# Side-chain changes in a minibinder against a lipocalin-like protein

The target is a lipocalin-like domain-containing protein from Flavobacteriaceae.

Target sequence: MKKINLASLILISLMFINCSSDDDDDNQEAASIIGQWKLESKLFGGNQLTLDDCEQGEGVIFTDNFIANFIIVDIEGFEPDIIQEGFEDCDFRYAEYTYLLNETNKLLYRIVEGEGATAGVDDSITIFEIEILNNQSLRIKSIARSNQGTINDVEMNSVDIDASSRQTLIYTR

Starting binder sequence: MRERLLYLLTNFFKAFPEDLPPEELFEKFFEFLFDPSGPLGIKSYEEAREFFDENYEEVEREVRQ

Predicted structure:
């Protein structure tokens, strides 16, 4: 694990954890992204996509140690290694990412860390806007990406995704 | 596998009506396939590219009729 990336992750997370305690004394539970979410629908460029029987079993698991495991239909032909209730005839796999939240700006960073020659130098980052996060619903929309630098440089290095090719993922739990 | 990729390519052309050069069109298709930096990896990227190059003209024509 790279110390610079880890320190950046911890610093960003600590800032977000501490920001809500003084101004709002409602007893409503803050909605957490952590846990398992089931895919409800996908949009591409604002157009709703058809999900086949197996795609309806997709989902994502966010952990409290900064891992996002997307559960997706396996299109590469590997042996299935995930069984979803009600979808036992479908082939699923995990797609694992590091994630970070910017709760102030309602952003989710989905990160593939660089390997080999790019380790510690260039990560692949997709930036999602969090449009909805409550106890029952998670709606995220891709808005930008970066293929150079790390999370510390993402604002400078990111390129907007055209609205016609933005993917919206809508989850429930 | 190939049947599922044809299904996804068909859905892509239904959802993305713009006429772009093939290189740019593939980049949009790869984004449609979830995220080229993530679950598909390097091996899947090469396979998706070969599949796209072989099939996109016929599938685009069939959808755009």
């Amino acid at each position: 694990m790279k110390k610079i990336n880890l320190a950046s992750l911890i610093l960003i997370s600590l800032m977000f954890i501490n920001c809500s305690s003084d101004d709002d004394d409602d007893n409503q539970e803050a909605a957490s992204i952590i846990g398992q979410w089931k895919l409800e629908s996908k949009l591409f460029g604002g157009n709703q996509l058809t999900l086949d029987d197996c795609e309806q079993g997709e989902g994502v698991i966010f952990t409290d140690n900064f891992i996002a495991n997307f559960i997706i239909v396996d299109i590469e032909g590997f042996e299935p290694d995930i069984i979803q209730e009600g979808f036992e005839d479908c082939d699923f796999r995990y797609a694992e990412y590091t994630y970070l939240l910017n709760e102030t700006n309602k952003l989710l960073y989905r990160i593939v860390e660089g390997e080999g020659a790019t380790a510690g130098v260039d990560d692949s980052i997709t930036i999602f806007e969090i449009e909805i996060l409550n106890n029952q619903s998670l709606r995220i929309k891709s808005i930008a990406r970066s293929n150079q630098g790390t999370i510390n440089d993402v604002e400078m290095n990111s390129v907007d995704i055209d609205a016609s090719s933005r993917q919206t993922l809508i989850y429930t739990r | 596998m190939r049947e599922r990729l044809l299904y996804l390519l068909t859905n892509f052309f239904k959802a993305f009506p713009e006429d772009l050069p093939p290189e740019e069109l593939f980049e949009k298709f790869f984004e449609f396939l979830f995220d080229p930096s993530g679950p598909l990896g390097i091996k899947s990227y090469e396979e998706a590219r070969e599949f796209f190059d072989e099939n996109y003209e016929e599938v685009e024509r069939e959808v755009r009729q």

All structures and binding effects described here are model predictions, and experiments might show otherwise.

## L40I

L40I was predicted to be neutral, so the starting design remained the parent. The binder's loop residue L40 had only grazed target I75, E76 and R93, and isoleucine made no steady contact. There was apparently little packing to lose.

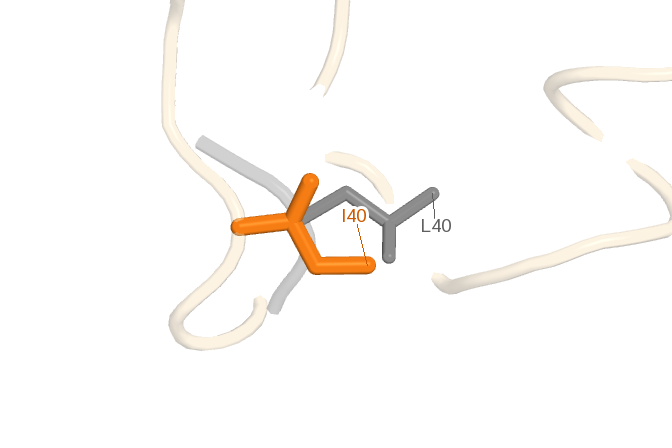
L40I with the old binder overlaid on the new pose, old side chain gray and new orange; target residues, blue in these close-ups, are too distant to appear. Here and below, any dashes link polar atoms that lie close in one sampled model; the text goes by what most predictions agree on, which may be fewer bonds.

## D35K/P36E/P39M/L40Y

Predicted affinity fell with D35K/P36E/P39M/L40Y, and the set was dropped. These positions, at the end of binder helix 2 and in the following loop, had touched the target lightly at most. The variant had no reliable pose. Reversing a charge near target R110 or replacing the rigid prolines might have contributed, but the effects could not be separated.

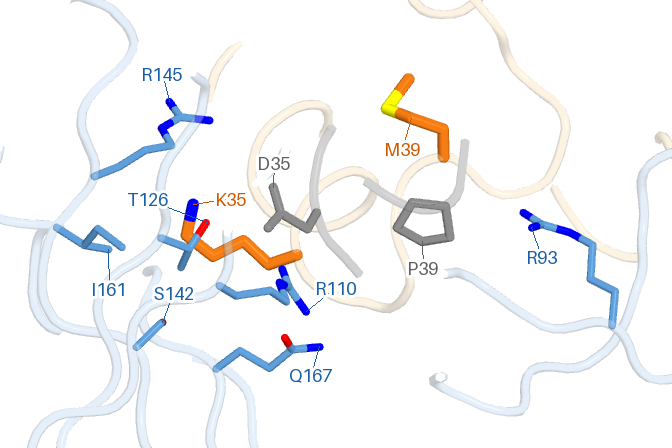
D35K and P39M, with target residues including R93, R110, R145 and Q167.

## Y7H/E18Y/S37L/F51V

Y7H/E18Y/S37L/F51V strengthened the modelled interaction, and this variant became the parent. In binder helix 1, H7 preserved tyrosine's packing on target D52 and hydrogen bond to E55. Two previously unengaged positions joined the interface: Y18, in a loop, packed against target S164, while L37, in helix 2, lay against target I72 and made a backbone hydrogen bond to Y97. V51, like the phenylalanine before it, had no steady target contact. The added packing was a plausible source of the gain, though no mutation was tested alone.

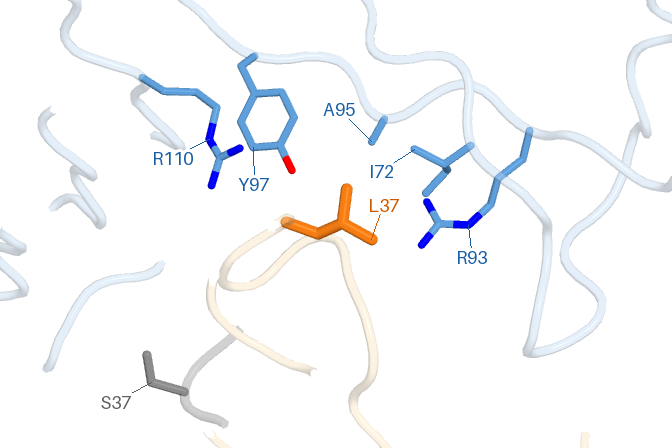
S37L near target I72, R93, A95, Y97 and R110, with the old binder overlaid on the new pose.

## G38Q

G38Q was predicted to be deleterious and was not kept. The binder's loop glycine had only brushed target Y97 and R110. Glutamine packed on target V112 and formed hydrogen bonds with S124 and, through the backbone, Y97, while binder L37 lost its own bond to Y97. The new contacts may not have repaid the loss of glycine's conformational freedom.

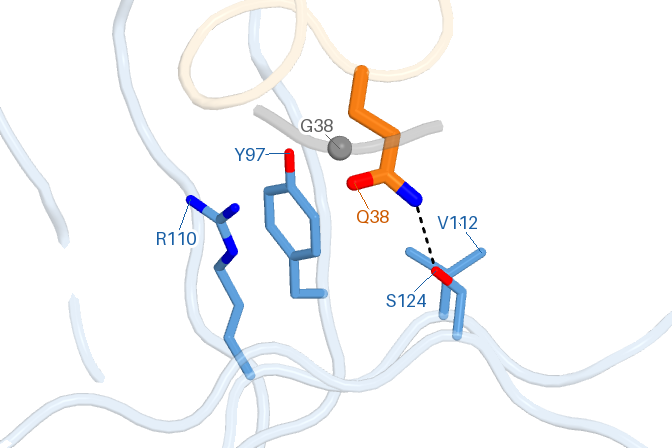
G38Q with target Y97, R110, V112 and S124.

## P36Q

Predicted affinity rose with P36Q, which was carried forward. In binder helix 2, proline had packed on target Q167 and made a backbone hydrogen bond to R110. Glutamine instead hydrogen-bonded to target K42, a natural partner for its amide oxygen. Binder D35 took up the packing on Q167, L37 moved from target I72 to I75, and R4 gained a salt bridge to target E58, so the benefit may have come partly from this rearrangement.

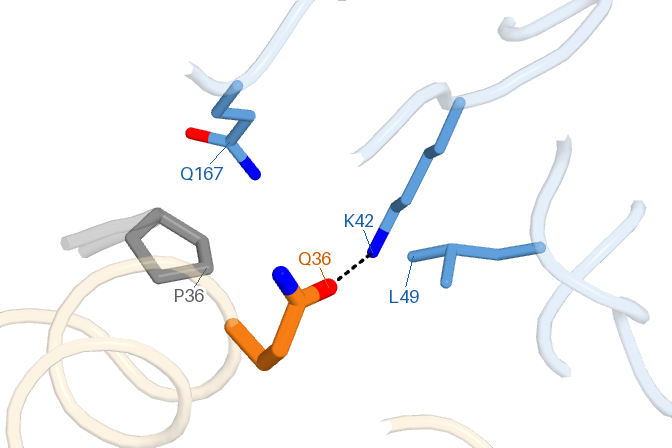
P36Q with target K42, L49 and Q167, the old binder overlaid on the new pose.

## F32W

F32W made the modelled interaction much weaker and was discarded. Phenylalanine in binder helix 2 had rested on the hydrophobic target residues F44 and L49. Tryptophan still did, but binder N11 lost its packing on target T50 and L37 its backbone hydrogen bond to target R93. The larger ring probably disturbed the surrounding fit.

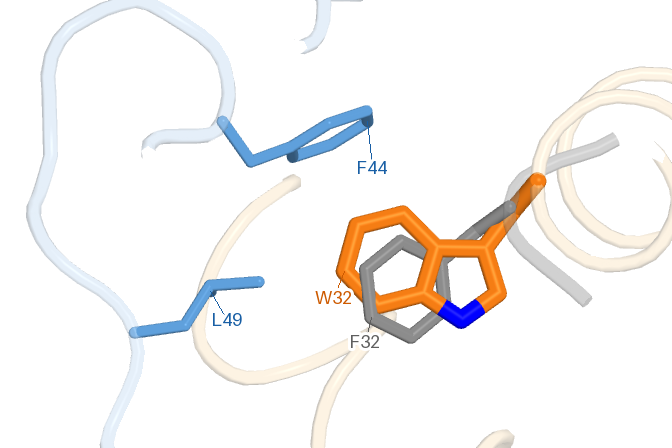
F32W with target F44 and L49.

## F32T

F32T was predicted to be severely damaging, and the parent kept phenylalanine. The variant could not be placed reliably on the target. A short, partly polar side chain presumably could not cover target F44 and L49. Together with the tryptophan result, this suggested a narrow preference in size and shape.

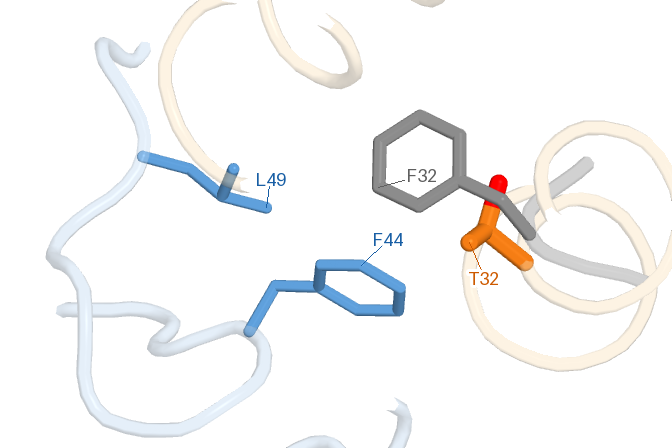
F32T with target F44 and L49.

## H7Y

The reversion H7Y left predicted affinity essentially unchanged, and histidine stayed. Tyrosine retained the hydrogen bond to target E55, packed on D52 and E55, and bonded to the backbone of T50 and D52. Meanwhile, binder R4 lost its salt bridge to target E58. Either polar ring seemed adequate, suggesting that the earlier group containing Y7H owed its gain to other mutations.

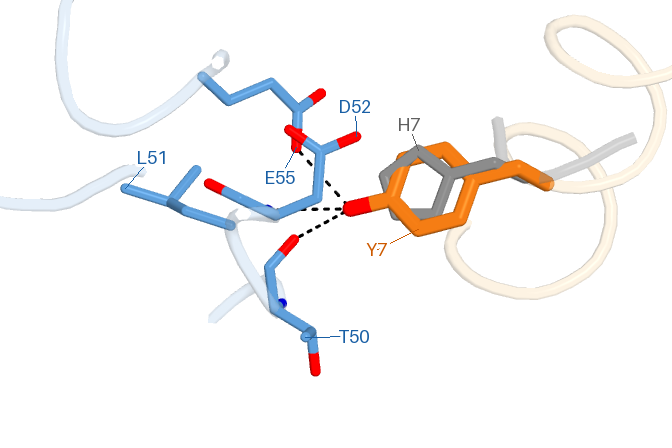
H7Y with target T50, L51, D52 and E55.

## M1L/H7F/F16I/F32Y

Predicted affinity fell sharply with M1L/H7F/F16I/F32Y, and none of these mutations was kept. The pose shifted. Binder L1 lost methionine's packing on target I75 and E76, F7 could not hydrogen-bond to target E55, and I16 only skimmed target F44, which phenylalanine had packed against. Y32 still lay on target F44 and L49, but brought a hydroxyl to a hydrophobic patch. Any of these changes could have contributed.

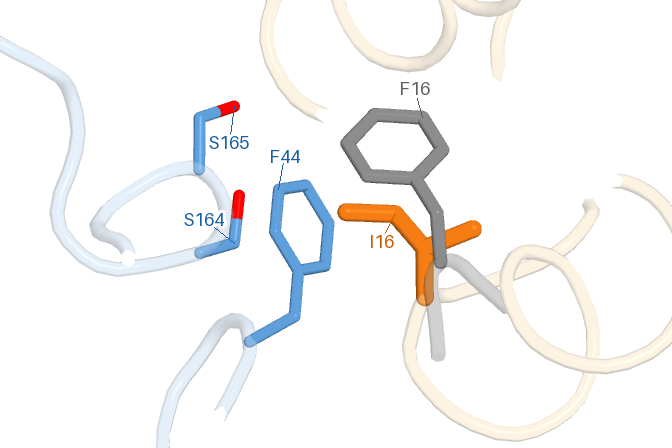
F16I with target F44, S164 and S165.

## M1I/A15V/Q36V/K43I

M1I/A15V/Q36V/K43I was predicted to be damaging, so the parent stood. Binder I1 kept only the packing on target I75, and I43 remained peripheral. V15 and V36 both packed on target F44 and L49, but the hydrogen bonds from position 15 to target N47 and from 36 to target K42 disappeared. As the pose shifted, binder F12 and F16 came off F44. The valines may have displaced better aromatic contacts.

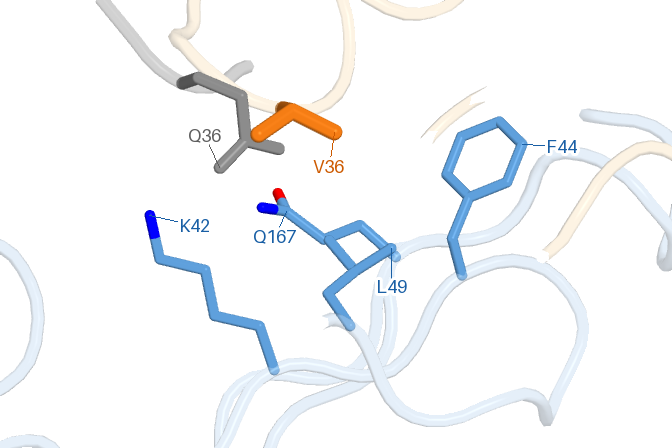
Q36V with target K42, F44, L49 and Q167.

## E31D

E31D was predicted to be tolerated but offered no advantage and was not adopted. In this parent, E31 in binder helix 2 made only marginal contact with target R145, as did aspartate. Shortening the side chain preserved the charge and apparently cost little.

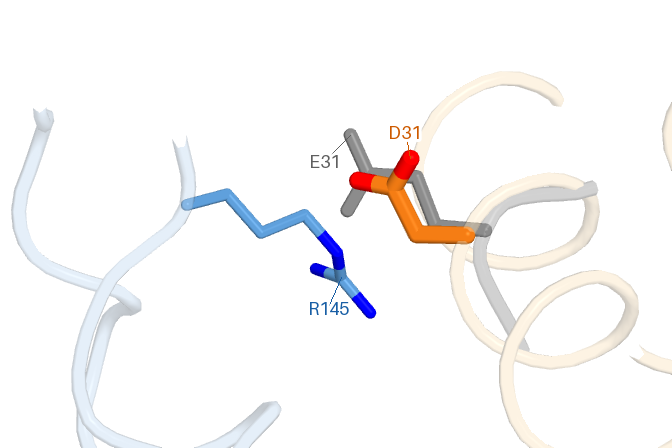
E31D with target R145.

## K14Q

With K14Q, the modelled interaction held about level, and lysine was retained. Both side chains, in binder helix 1, only grazed target T50, although binder N11 lost its packing there. The positive charge appeared dispensable.

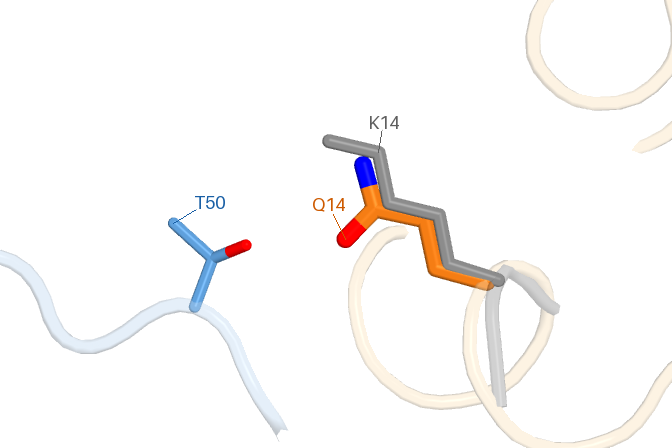
K14Q with target T50.

## K43R

K43R was predicted to be neutral, leaving the parent unchanged. Lysine in binder helix 3 had lightly touched target F78, whereas arginine formed a salt bridge with target E76. Such a pair may gain little at the edge of an interface, where water competes for both charges.

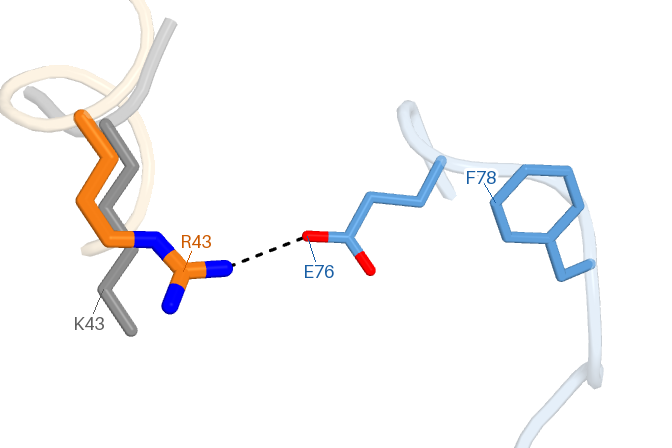
K43R with target E76 and F78.

## A15Y

Predicted affinity hardly moved with A15Y, and alanine stayed. A15, in binder helix 1, had packed on target F44 and made a backbone hydrogen bond to N47. Tyrosine instead lay against target N47 and L49 and bonded to the Q48 backbone, while binder R4 lost its salt bridges to target E55 and E58. Gains and losses seemed to cancel.

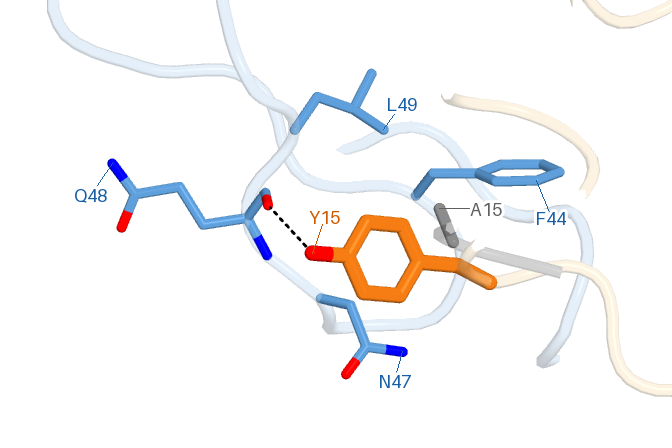
A15Y with target F44, N47, Q48 and L49.

## L5Y/F32H/Q36N/G38K

L5Y/F32H/Q36N/G38K was predicted to be strongly deleterious and was set aside. Binder Y5 packed on target I75 as leucine had, and H32 placed a more polar ring on target F44 and L49. The shorter N36 lost the hydrogen bond to target K42, while K38 gained one to target S124. The loss was consistent with earlier results at positions 32 and 38, but could not be assigned to one mutation.

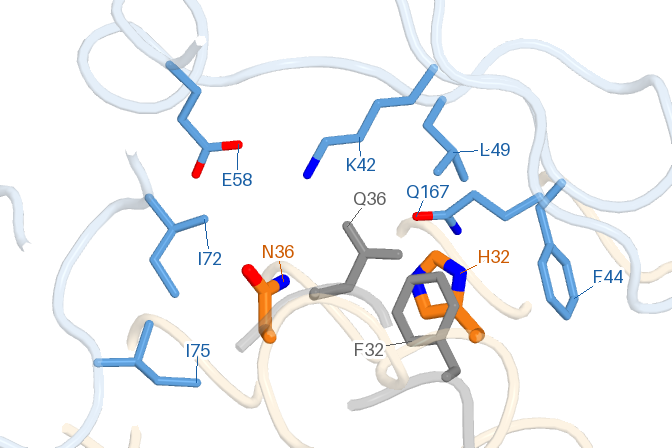
F32H and Q36N, with target residues including K42, F44, L49 and Q167.

## P17G

The modelled interaction became far weaker with P17G, so proline was kept. This binder loop residue had only brushed target N47, and glycine made no steady contact, a difference too small to explain the result. Proline's rigidity may have held the neighbouring binder residues F16 and Y18 in place.

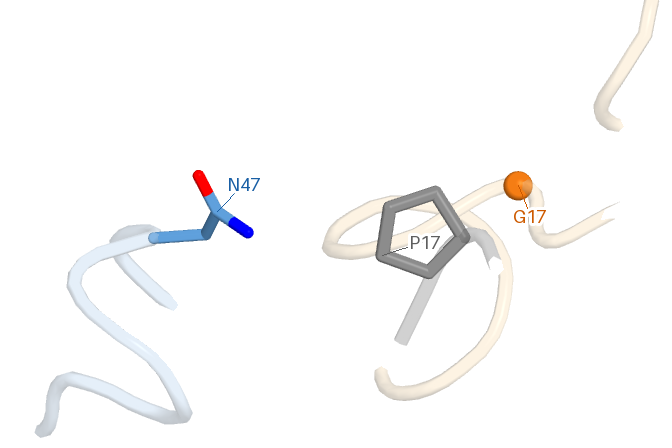
P17G with target N47.

## G41S

G41S was predicted to be beneficial and was adopted. The binder's loop glycine had made no steady target contact, whereas serine hydrogen-bonded to target E76 through both backbone and side chain. Binder S44 also gained a bond to E76, and D35 a backbone bond to target Q167. This polar network around the carboxylate probably outweighed the loss of binder L40's packing on target R93 and R4's salt bridge to target E58.

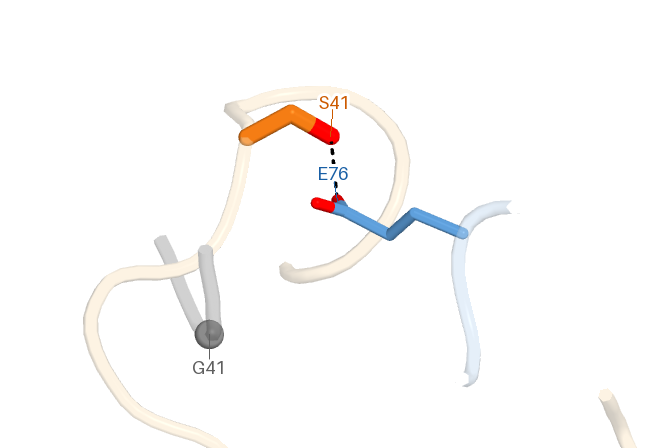
G41S with target E76, the old binder overlaid on the new pose.

## The final design

The best design combined Y7H/E18Y/P36Q/S37L/G41S/F51V. Its predicted affinity was far above that of the starting binder, and its interface was modelled with confidence.

Final binder sequence: MRERLLHLLTNFFKAFPYDLPPEELFEKFFEFLFDQLGPLSIKSYEEAREVFDENYEEVEREVRQ

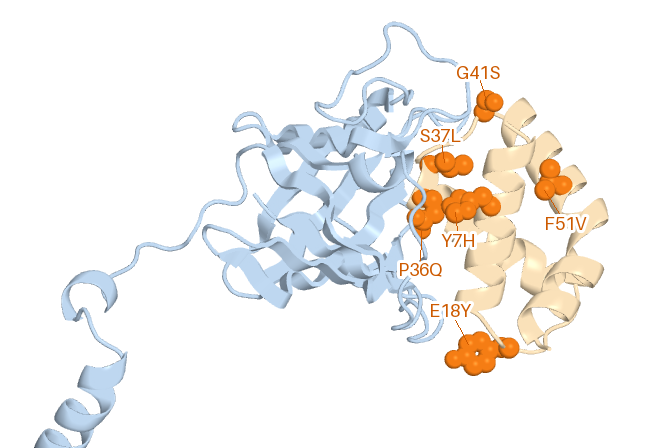
The final complex, with the target pale blue, the binder pale orange and side chains that differ from the start as orange spheres.

## What the predictions favored

The predictions favored a cluster of binder phenylalanines, F12, F16 and F32, around target F44, with F32 also covering L49. Position 32 appeared especially demanding, since every variant that replaced it fared much worse. Binder M1, R4 and L37 packed on a second hydrophobic site at target I75, and Y18 rested on target S164.

Around these patches, the favored side chains were polar: histidine or tyrosine at binder position 7 for target E55, glutamine at 36 for target K42, and serine at 41, supported by S44, for target E76. Binder N11 bonded to the target T50 backbone. Salt bridges joined binder R4 to target D52 and E55, binder K28 to target D162, and binder D35 to target R145, though their individual worth was not established.

The predictions argued against replacing binder F32, making the loop flexible at P17, or putting a long side chain at G38. The substitutions tested singly at positions 14, 15, 31, 40 and 43 made little difference. Extra contacts alone did not ensure higher predicted affinity, particularly when they displaced existing ones.